# A binder notebook for the Asp3 site of a DUF2634 protein

## The site and the starting design

An aspartate almost at the front of the target chain gives this site its character: three consecutive residues of the starting binder hydrogen-bond to it through their backbones. Around it lie greasy loop residues, a short helix and an aromatic stretch. The target is a DUF2634 domain-containing protein from Apilactobacillus, and the sequence used may be one domain of it. The binder is a small three-helix protein. Every structure and every verdict on binding here is computed; nothing has been measured.

Target sequence: MKDIKLTKDGDISFTNGQIDMVDGIDQLSQNISVALSTPKGSFLDYKDYGLNMDFVINGFDREAGLVAIRECILSVGRVTAVNNLRCELDQEHGIATFFFSVNSTIGNFDEEQEVAINAFN

Starting binder sequence: MDLEDLKAELKKLIPSIRAERESSYPDSDPDDHIGLLYAFQQIQELIDSSPSGDFKELKKKFSELKALREAIGILRQ

Folding the sequences together gives this model.
């Protein structure tokens, strides 16, 4: 199954005027990134889709963030487990970076995801 | 085509492509085309939030959606 490829900024990716496609592990990695980049309730097609942002609303809550990130990744199809989930906080730049390993029905891989933590302050 | 016409065409085009996807892939899981659905969301938000004078960006999105419509059939395995 193929999907369109998104750029890092979330735009449609083109090469030589043709839409780029993604499949396999790269498609799953893109799905996880999209889910983690989408505040829960903001996705028109599926209101329950995305990351619960409560952990950043009243200041950064690390433990709530780890729970929210794990639950979001596990909600993505083909994901079977999330391991080694940890967080590094960059308060100067207002960014929390979450690192994790993904087990899935189509392979295992490591990922990281940045979350802006001052967007609500 | 002026700005109002372009916005109206974009507002018709997105649902048309969504319907074509649903017709072409009636048994697809939502996770099969998350990238596609996300792109629709971003373009819709651009249409809804665009002030007067964003004509160039909206024209670019119109061309991209037409290219996407042509590609919808190749999302099969």

The aspartate is target Asp3, and binder Ile34, Gly35 and Leu36 hydrogen-bond to it. They sit on helix 2, which carries most of the interface. Its Tyr38 lies against target Leu6, Val34 and Phe43. Helix 3 adds Lys61, in a salt bridge with target Asp11, and nonpolar contacts with target Phe14, Ile19 and Met21. The starting binder is the first working design.

## Helix 2 over Asp3 and its neighbours

The first variant combines Asp32Glu, Ile34Arg and Ala39Lys, all on helix 2. Asp32 touches target Met1 and hydrogen-bonds to Gln27 through its backbone; Ile34 also covers target Asn31, Val34 and Tyr49; Ala39 rests on target Ile12. According to the prediction, the three swaps make the binder worse at holding the target, so the working design stays. Arg34 keeps its predecessor's contacts, and Lys39 reaches target Leu6 and the backbone of Gly10. However, Lys61 loses its salt bridge with Asp11. A likely reason is that Lys39 and Arg34 put charge among nonpolar neighbours.

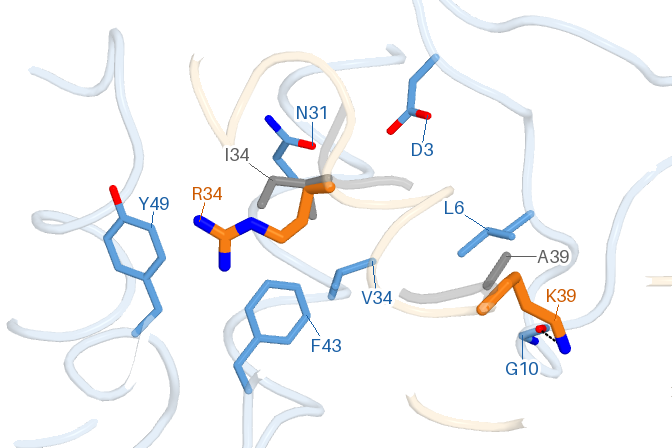
Ile34Arg and Ala39Lys near target Asp3, Leu6, Gly10, Val34 and Tyr49, with the old side chains gray, the new ones orange and the target's residues blue. In every panel, a dashed line is a polar contact in that particular model; the discussion ignores those that don't recur across predictions.

The next variant carries Arg18Tyr, Gly35Arg and Gln77Tyr. Arg18, on helix 1, forms a salt bridge with target Asp45; Gly35 offers its backbone to Asp3; Gln77, at the chain end, only grazes Met1. The variant's affinity probably sinks far below that of the working design, which is kept. The binder shifts to a different pose. Tyr18 now hydrogen-bonds to target Asp3 and Gln30, while residues 35 and 77 make no lasting contact. Arginine's bulk in place of glycine may be part of the problem.

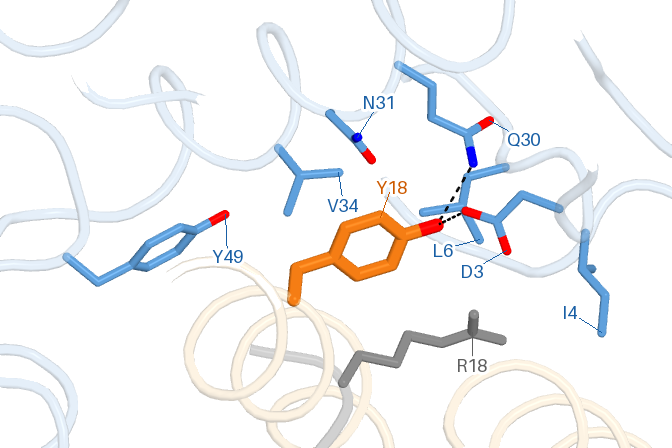
Arg18Tyr beside target Asp3, Leu6, Gln30, Asn31 and Val34, with the old binder laid onto the new pose.

Next come Asp31Leu, Gly35Met and Gln41Tyr. Asp31 hydrogen-bonds to target Asn31 through its backbone and to the backbone of Gly77 through its side chain. Gly35 bonds to Asp3, and Gln41's side chain bonds to the backbones of target Ser42 and Leu44. It would seem that this trio leaves predicted affinity far lower, and it is set aside. The model finds no dependable arrangement, so new contacts cannot be read. Leucine cannot replace the side-chain hydrogen bond of Asp31, which may contribute.

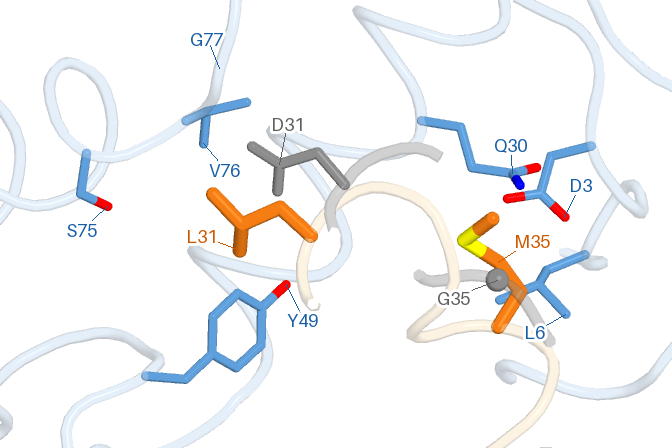
Asp31Leu and Gly35Met near target Asp3, Gln30, Val76 and Gly77.

Another variant joins Ile34Val, Leu36Gly and Tyr38Arg. Ile34 covers target Asn31, Val34 and Tyr49, Leu36 rests on Ile4, and Tyr38 spans Leu6, Val34 and Phe43. With these swaps in place, the binder is predicted to hold the target far more loosely; the working design does not change. Val34 keeps its contacts, but Gly36 loses Ile4. Arg38 keeps only Leu6 and gains a hydrogen bond to target Thr38. The likely cost is nonpolar and aromatic surface lost at positions 36 and 38, though the two are not separated.

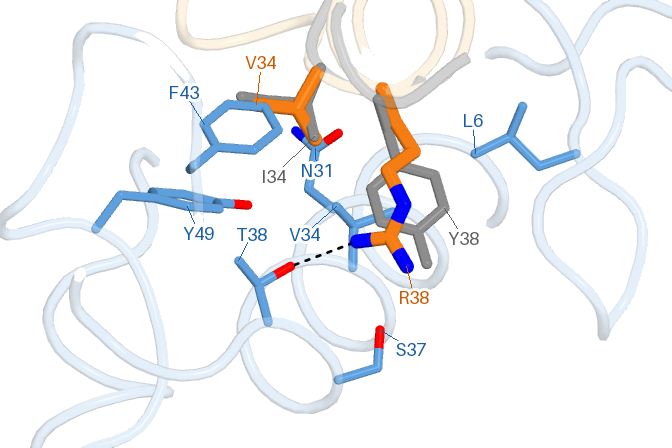
Ile34Val and Tyr38Arg near target Leu6, Asn31, Val34, Thr38 and Phe43.

The following variant has Asp32Tyr and Gly35Val on helix 2, with Glu64Phe and Ala67Met on helix 3. Asp32 touches target Met1 and bonds to Gln27, Gly35 bonds to Asp3, and both helix 3 residues lie against Phe14. Think of this quartet as a large predicted downgrade to binding; it is not carried forward. No trustworthy pose emerges. All four side chains grow, so crowding is a reasonable suspicion, but no single swap can be blamed.

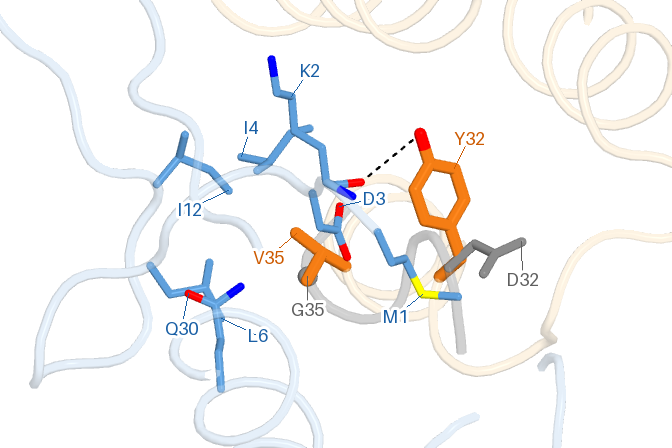
Asp32Tyr and Gly35Val near target Met1, Asp3, Ile4 and Gln30.

## Helices 2 and 3 together

Here the swaps are Ile34Val, Leu37Ile, Leu68Glu and Leu75Lys. Ile34 keeps its place over target Asn31, Val34 and Tyr49, and Leu37 touches Phe43 and Asp45. On helix 3, Leu68 sits on Ile19, while Leu75 pairs backbone to backbone with Lys2 and touches Asp3 and Met21. Change: these four swaps. Predicted effect on the binder's hold on the target: much looser. The working design stands. The predicted placement is too uncertain to interpret. Charges at positions 68 and 75, where leucine meets nonpolar target residues, are a plausible cause.

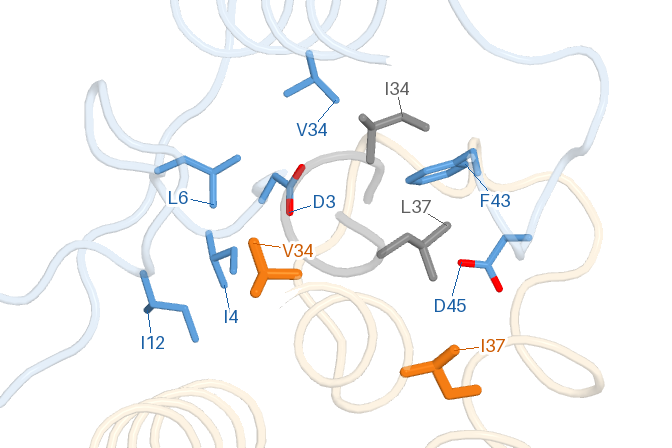
Ile34Val and Leu37Ile near target Asp3, Val34, Phe43 and Asp45, with the variant laid onto the earlier design's pose.

Leu36Phe is tried alone. Leu36 bonds to target Asp3 through its backbone and rests on Ile4. According to the prediction, this swap makes the binder far worse at holding the target, and Leu36 is retained. Phe36 keeps both partners and also lies against Asp3. Elsewhere, Leu37 loses Asp45, Ile74 loses Met21, and Leu75 loses its backbone bond to Lys2. Those losses accompany the result, but the contacts do not establish its cause.

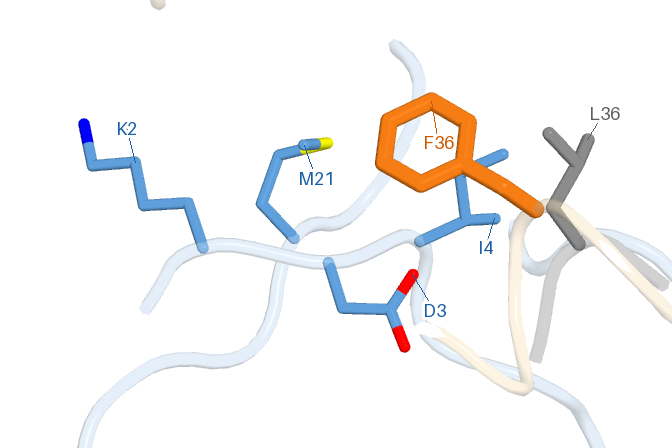
Leu36Phe near target Lys2, Asp3, Ile4 and Met21.

The next variant contains His33Glu, Tyr38Ile, Leu75Trp and Gln77Tyr. His33 brushes target Met1, Lys2 and Asp3; Tyr38 spans Leu6, Val34 and Phe43; Leu75 pairs with Lys2 and touches Met21; Gln77 grazes Met1. The variant's affinity probably sinks far below that of the working design, which remains in use. Its docking cannot be modelled with confidence. Isoleucine lacks tyrosine's aromatic ring and hydroxyl, which may matter at position 38, but the other swaps are confounded with it.

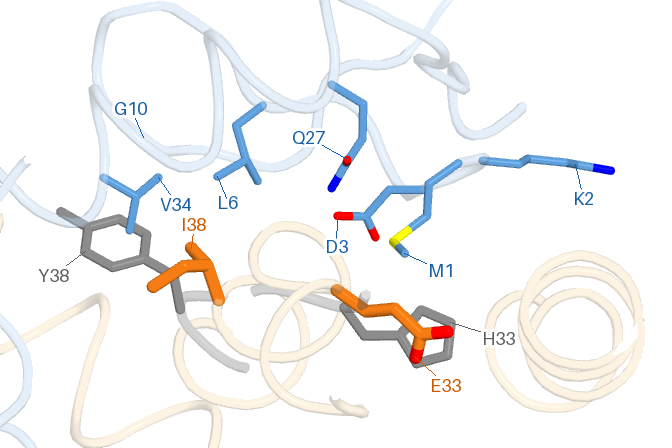
His33Glu and Tyr38Ile near target Met1, Lys2, Asp3, Leu6 and Val34.

## The aromatic stretch from Phe43 to Tyr49

This variant brings Pro30Phe, Gln41Asn, Phe62Leu and Ala71Val. Pro30, at the start of helix 2, touches target Tyr46. Gln41 lies on Phe43 and Leu44 and bonds to the backbones of Ser42 and Leu44. Phe62 has no lasting target contact, and Ala71 only skims Ile19 and Met21. It would seem that the four swaps leave predicted affinity higher, and all four enter the working design. Phe30 now meets Phe43, Tyr46 and Tyr49, a likely gain from placing an aromatic ring among others. Asn41 keeps Phe43 and the Leu44 backbone bond. The losses seen with Leu36Phe alone recur here, so they do not by themselves dictate a poor result.

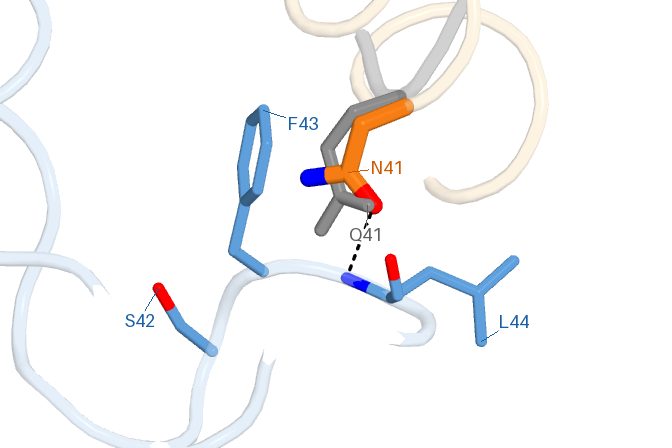
Gln41Asn near target Ser42, Phe43 and Leu44.

From this new base come Asp31Glu, Tyr38Phe and Val71Asn. Asp31 bonds to target Gln27 and Asn31 through its backbone and to Gly77's backbone through its side chain. Tyr38 touches Leu6, Gly10, Val34 and Phe43, and Val71 skims Ile19 and Met21. With this variant in place, the binder is predicted to hold the target far more loosely, so the swaps are dropped. Glu31 retains the Asn31 and Gly77 bonds but loses Gln27. Phe38 loses Phe43, and Asn71 makes no steady contact. Polar asparagine may suit the nonpolar patch poorly, though the effects are not isolated.

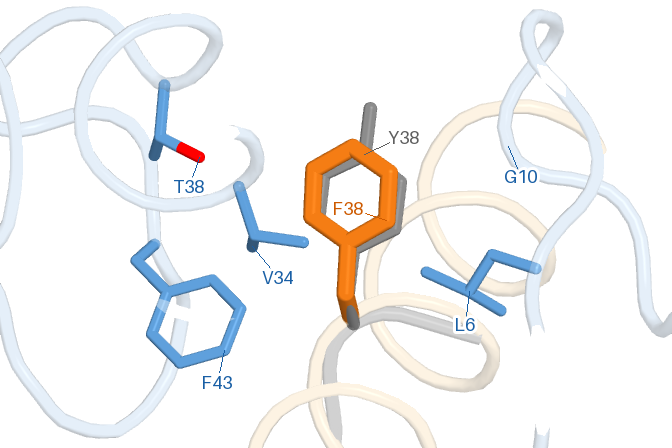
Tyr38Phe near target Leu6, Gly10, Val34 and Phe43.

Another set is Asp32Glu, Tyr38Leu, Gln44Arg and Leu75Ile. Asp32 touches target Met1 and bonds to Gln27, and Tyr38 spans Leu6, Gly10, Val34 and Phe43. Gln44 and Leu75 have no steady target contact in this working design. Think of the set as a large predicted downgrade to binding; nothing is kept. No firm pose is available. Loss of the aromatic ring at position 38 is a possible contributor, not an isolated cause.

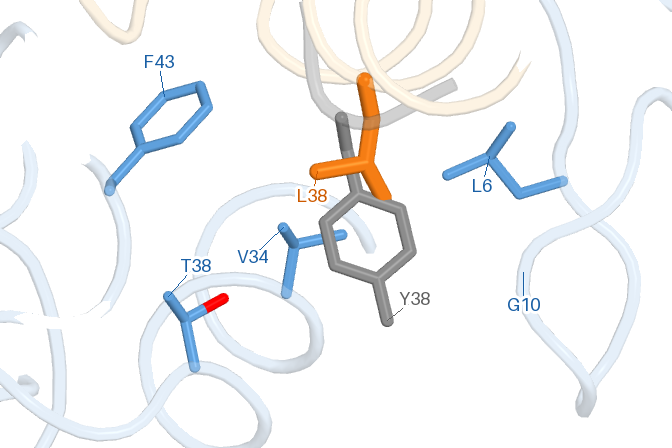
Tyr38Leu near target Leu6, Gly10, Val34, Thr38 and Phe43.

## The edges of helix 2

Gln44Ser stands alone. Gln44 sits on helix 2 without a lasting target contact. Change: Gln44Ser. Predicted effect on the binder's hold on the target: looser. Gln44 stays. Ser44 also makes no steady contact, so the interface does not explain the result. Serine generally favors helices less than glutamine does, which may matter.

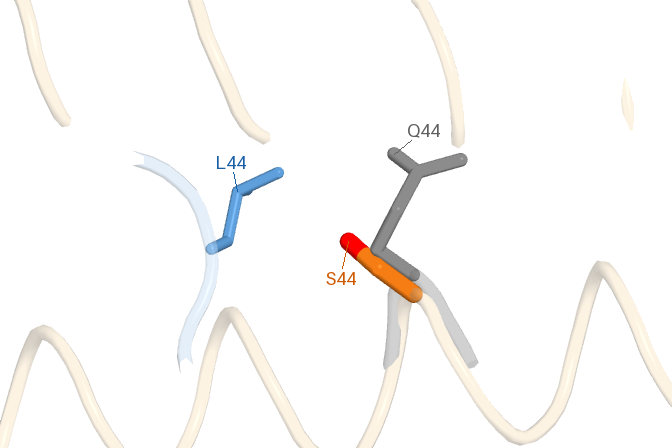
Gln44Ser near target Leu44.

Ala39Leu is also a single swap. Ala39 rests on target Ile12. According to the prediction, it makes the binder worse at holding the target, and alanine is kept. Leu39 touches both Ile4 and Ile12, but Leu36 loses Ile4 and Tyr38 loses Gly10. The larger side chain probably disturbs its neighbours more than its added contact repays.

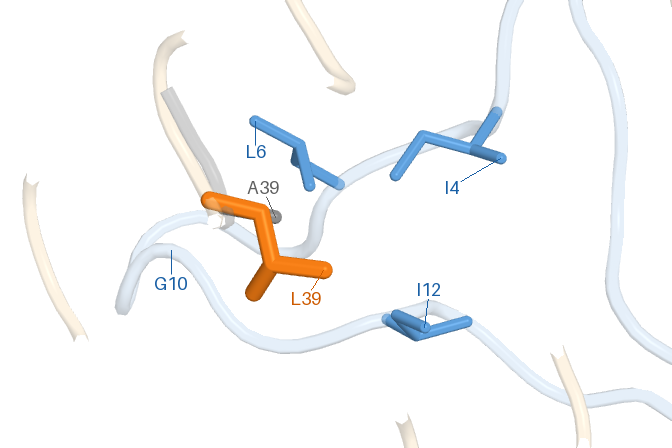
Ala39Leu near target Ile4, Leu6, Gly10 and Ile12.

The next variant unites Tyr25Leu, Gly35Leu and Tyr38Arg. Tyr25, in a loop, touches target Met1; Gly35 bonds to Asp3; Tyr38 spans Leu6, Gly10, Val34 and Phe43. The variant's affinity probably sinks far below that of the working design, which is unchanged. The binding arrangement is unresolved. Added bulk at Gly35 and a charge replacing Tyr38 are both plausible problems.

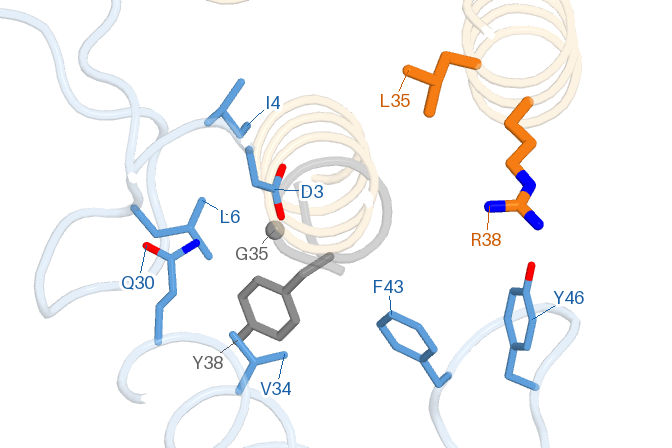
Gly35Leu and Tyr38Arg near target Asp3, Leu6, Val34 and Phe43, with the variant laid onto the earlier design's pose.

Now Asp32Asn, His33Ser, Leu37Lys and Glu45Met are combined. Asp32 touches target Met1 and bonds to Gln27 through its backbone. His33 brushes Asp3, Leu37 lies on Phe43 and Tyr46, and Glu45 brushes Ser42. It would seem that the combination leaves predicted affinity lower, and it is not adopted. Asn32 keeps Met1 and bonds to Gln27 through its side chain instead. Lys37 keeps both aromatic partners, while Met45 loses contact. A charged lysine may suit that aromatic patch less well than leucine.

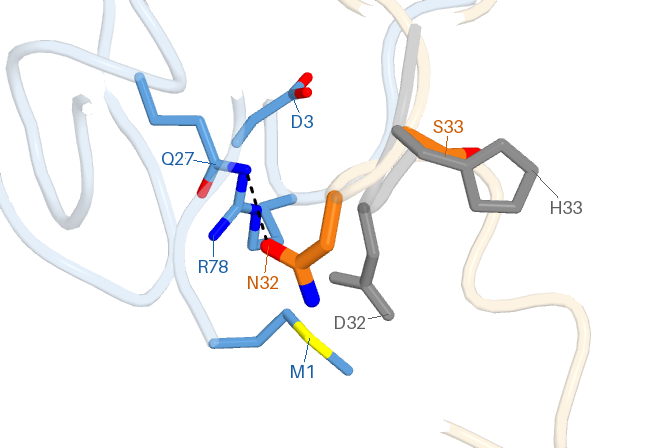
Asp32Asn and His33Ser near target Met1, Asp3 and Gln27.

Tyr25Met, Leu36Lys and Ala39Ile form the next variant. Tyr25 touches target Met1, Leu36 bonds to Asp3 and rests on Ile4, and Ala39 sits on Ile12. With these swaps in place, the binder is predicted to hold the target far more loosely, and the previous residues stay. The model offers no reliable contacts. Lysine's charge is a likely poor match for Ile4, but its share of the loss is unknown.

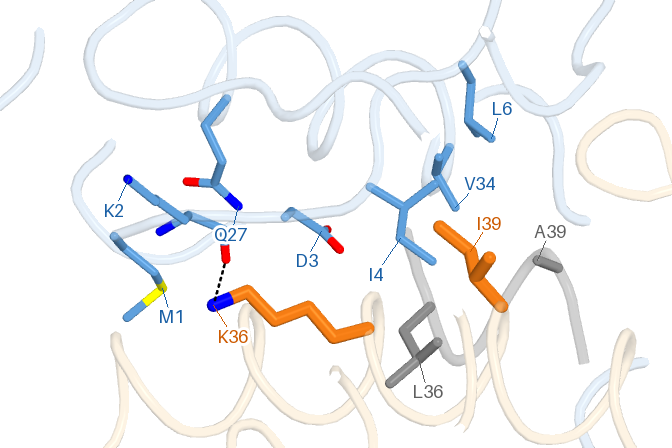
Leu36Lys and Ala39Ile near target Asp3, Ile4, Leu6 and Val34.

A further variant has Asn41Ser, Ala67Val and Leu68Phe. Asn41 touches target Phe43 and bonds to Leu44's backbone. On helix 3, Ala67 grazes Phe14 and Ile19, and Leu68 rests on Ile19. Think of this trio as a large predicted downgrade to binding; the working design is retained. Its pose is not settled enough to show replacement contacts. Larger side chains at 67 and 68 may crowd helix 3, but the trio cannot apportion the loss.

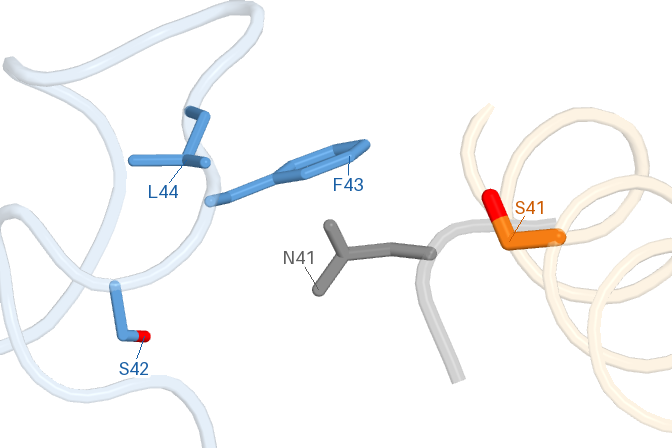
Asn41Ser near target Ser42, Phe43 and Leu44.

## Helix 3 near Met21, and the Ile4 contact

Ile74Glu is a single swap near the end of helix 3. In the working design, Ile74 has no lasting target contact. Change: Ile74Glu. Predicted effect on the binder's hold on the target: tighter. Glu74 joins the working design. It only skims target Lys2 and Met21, while Val71 settles on Met21 and Leu75 regains its backbone bond to Lys2. Ile34 loses Tyr49. Glutamate's charge probably suits this loosely engaged position near a lysine better than isoleucine does.

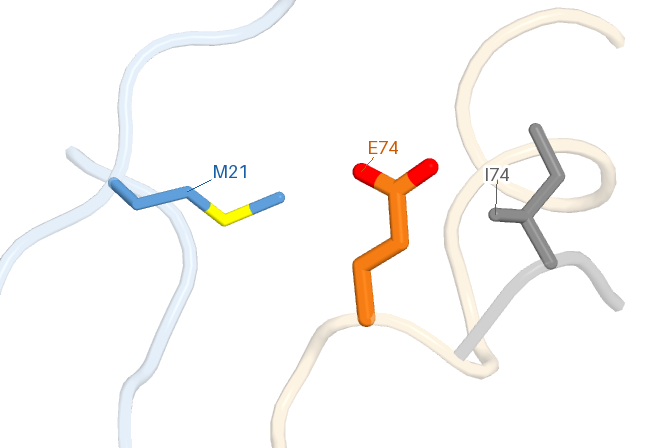
Ile74Glu near target Met21, with the old binder laid onto the new pose.

The next variant pairs Leu36Phe with Ser52Asp and Phe55Val. Leu36 bonds to target Asp3 and rests on Ile4; Ser52 and Phe55 have no steady target contact. According to the prediction, the three swaps make the binder better at holding the target, and all are adopted. Phe36 keeps both partners. Arg18 forms a salt bridge with Asp45 and a hydrogen bond to Tyr46, while Asn41 gains Leu44. These polar contacts may help, but the trio does not show which swap matters. Leu36Phe alone fared far worse in the starting design, so its effect may depend on its surroundings.

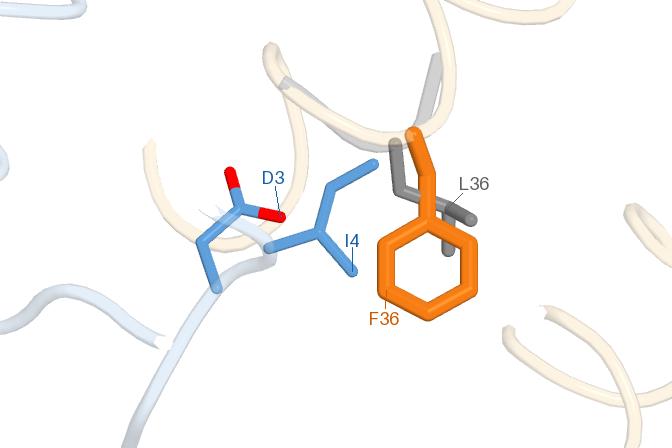
Leu36Phe near target Asp3 and Ile4.

This is the best design overall, with predicted binding far better than the starting binder's.

Final binder sequence: MDLEDLKAELKKLIPSIRAERESSYPDSDFDDHIGFLYAFNQIQELIDSSPDGDVKELKKKLSELKALREVIGELRQ

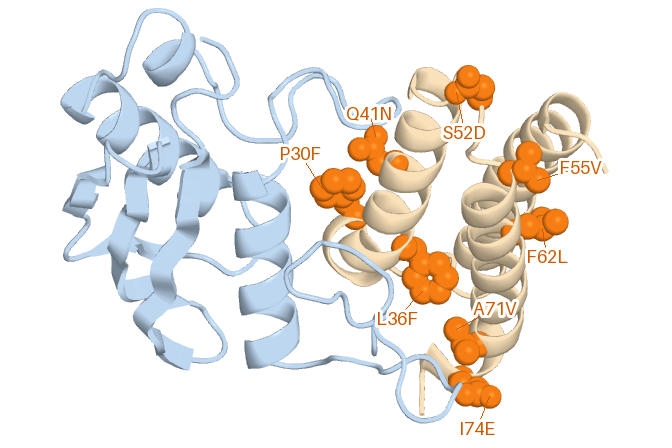
The whole final complex, with the target pale blue, the binder pale orange and the side chains that differ from the start shown as orange spheres.

## What this target wants from a binder

The predictions favor helix 2 as the core of the interface. Gly35 is best left as glycine: arginine, methionine, valine and leucine all appear in much weaker variants, though always with other swaps. Tyr38 also looks worth keeping, since arginine, isoleucine, phenylalanine and leucine share that fate, again in company. Ala39 favors a small side chain; leucine alone is worse, and lysine and isoleucine appear in losing sets.

Near the aromatic stretch, Phe30 belongs to a successful set and meets Phe43, Tyr46 and Tyr49. Asn41 offers a compact polar partner for Leu44's backbone. Position 37 appears to favor leucine, and Arg18 can engage Asp45. Asp31 and Asp32 are sensible to preserve, because no replacement tried at either appears in an improved variant.

Position 36 needs a nonpolar side chain over Ile4, but the choice between leucine and phenylalanine depends on context. On helix 3, nonpolar residues at 68, 71 and 75 suit Ile19 and Met21, whereas Glu74 is favored by a single-swap result. Even residues without target contacts deserve care, as Gln44Ser shows. Above all, the predictions caution against bulk at Gly35 and Ala39, and against charge where the target is greasy.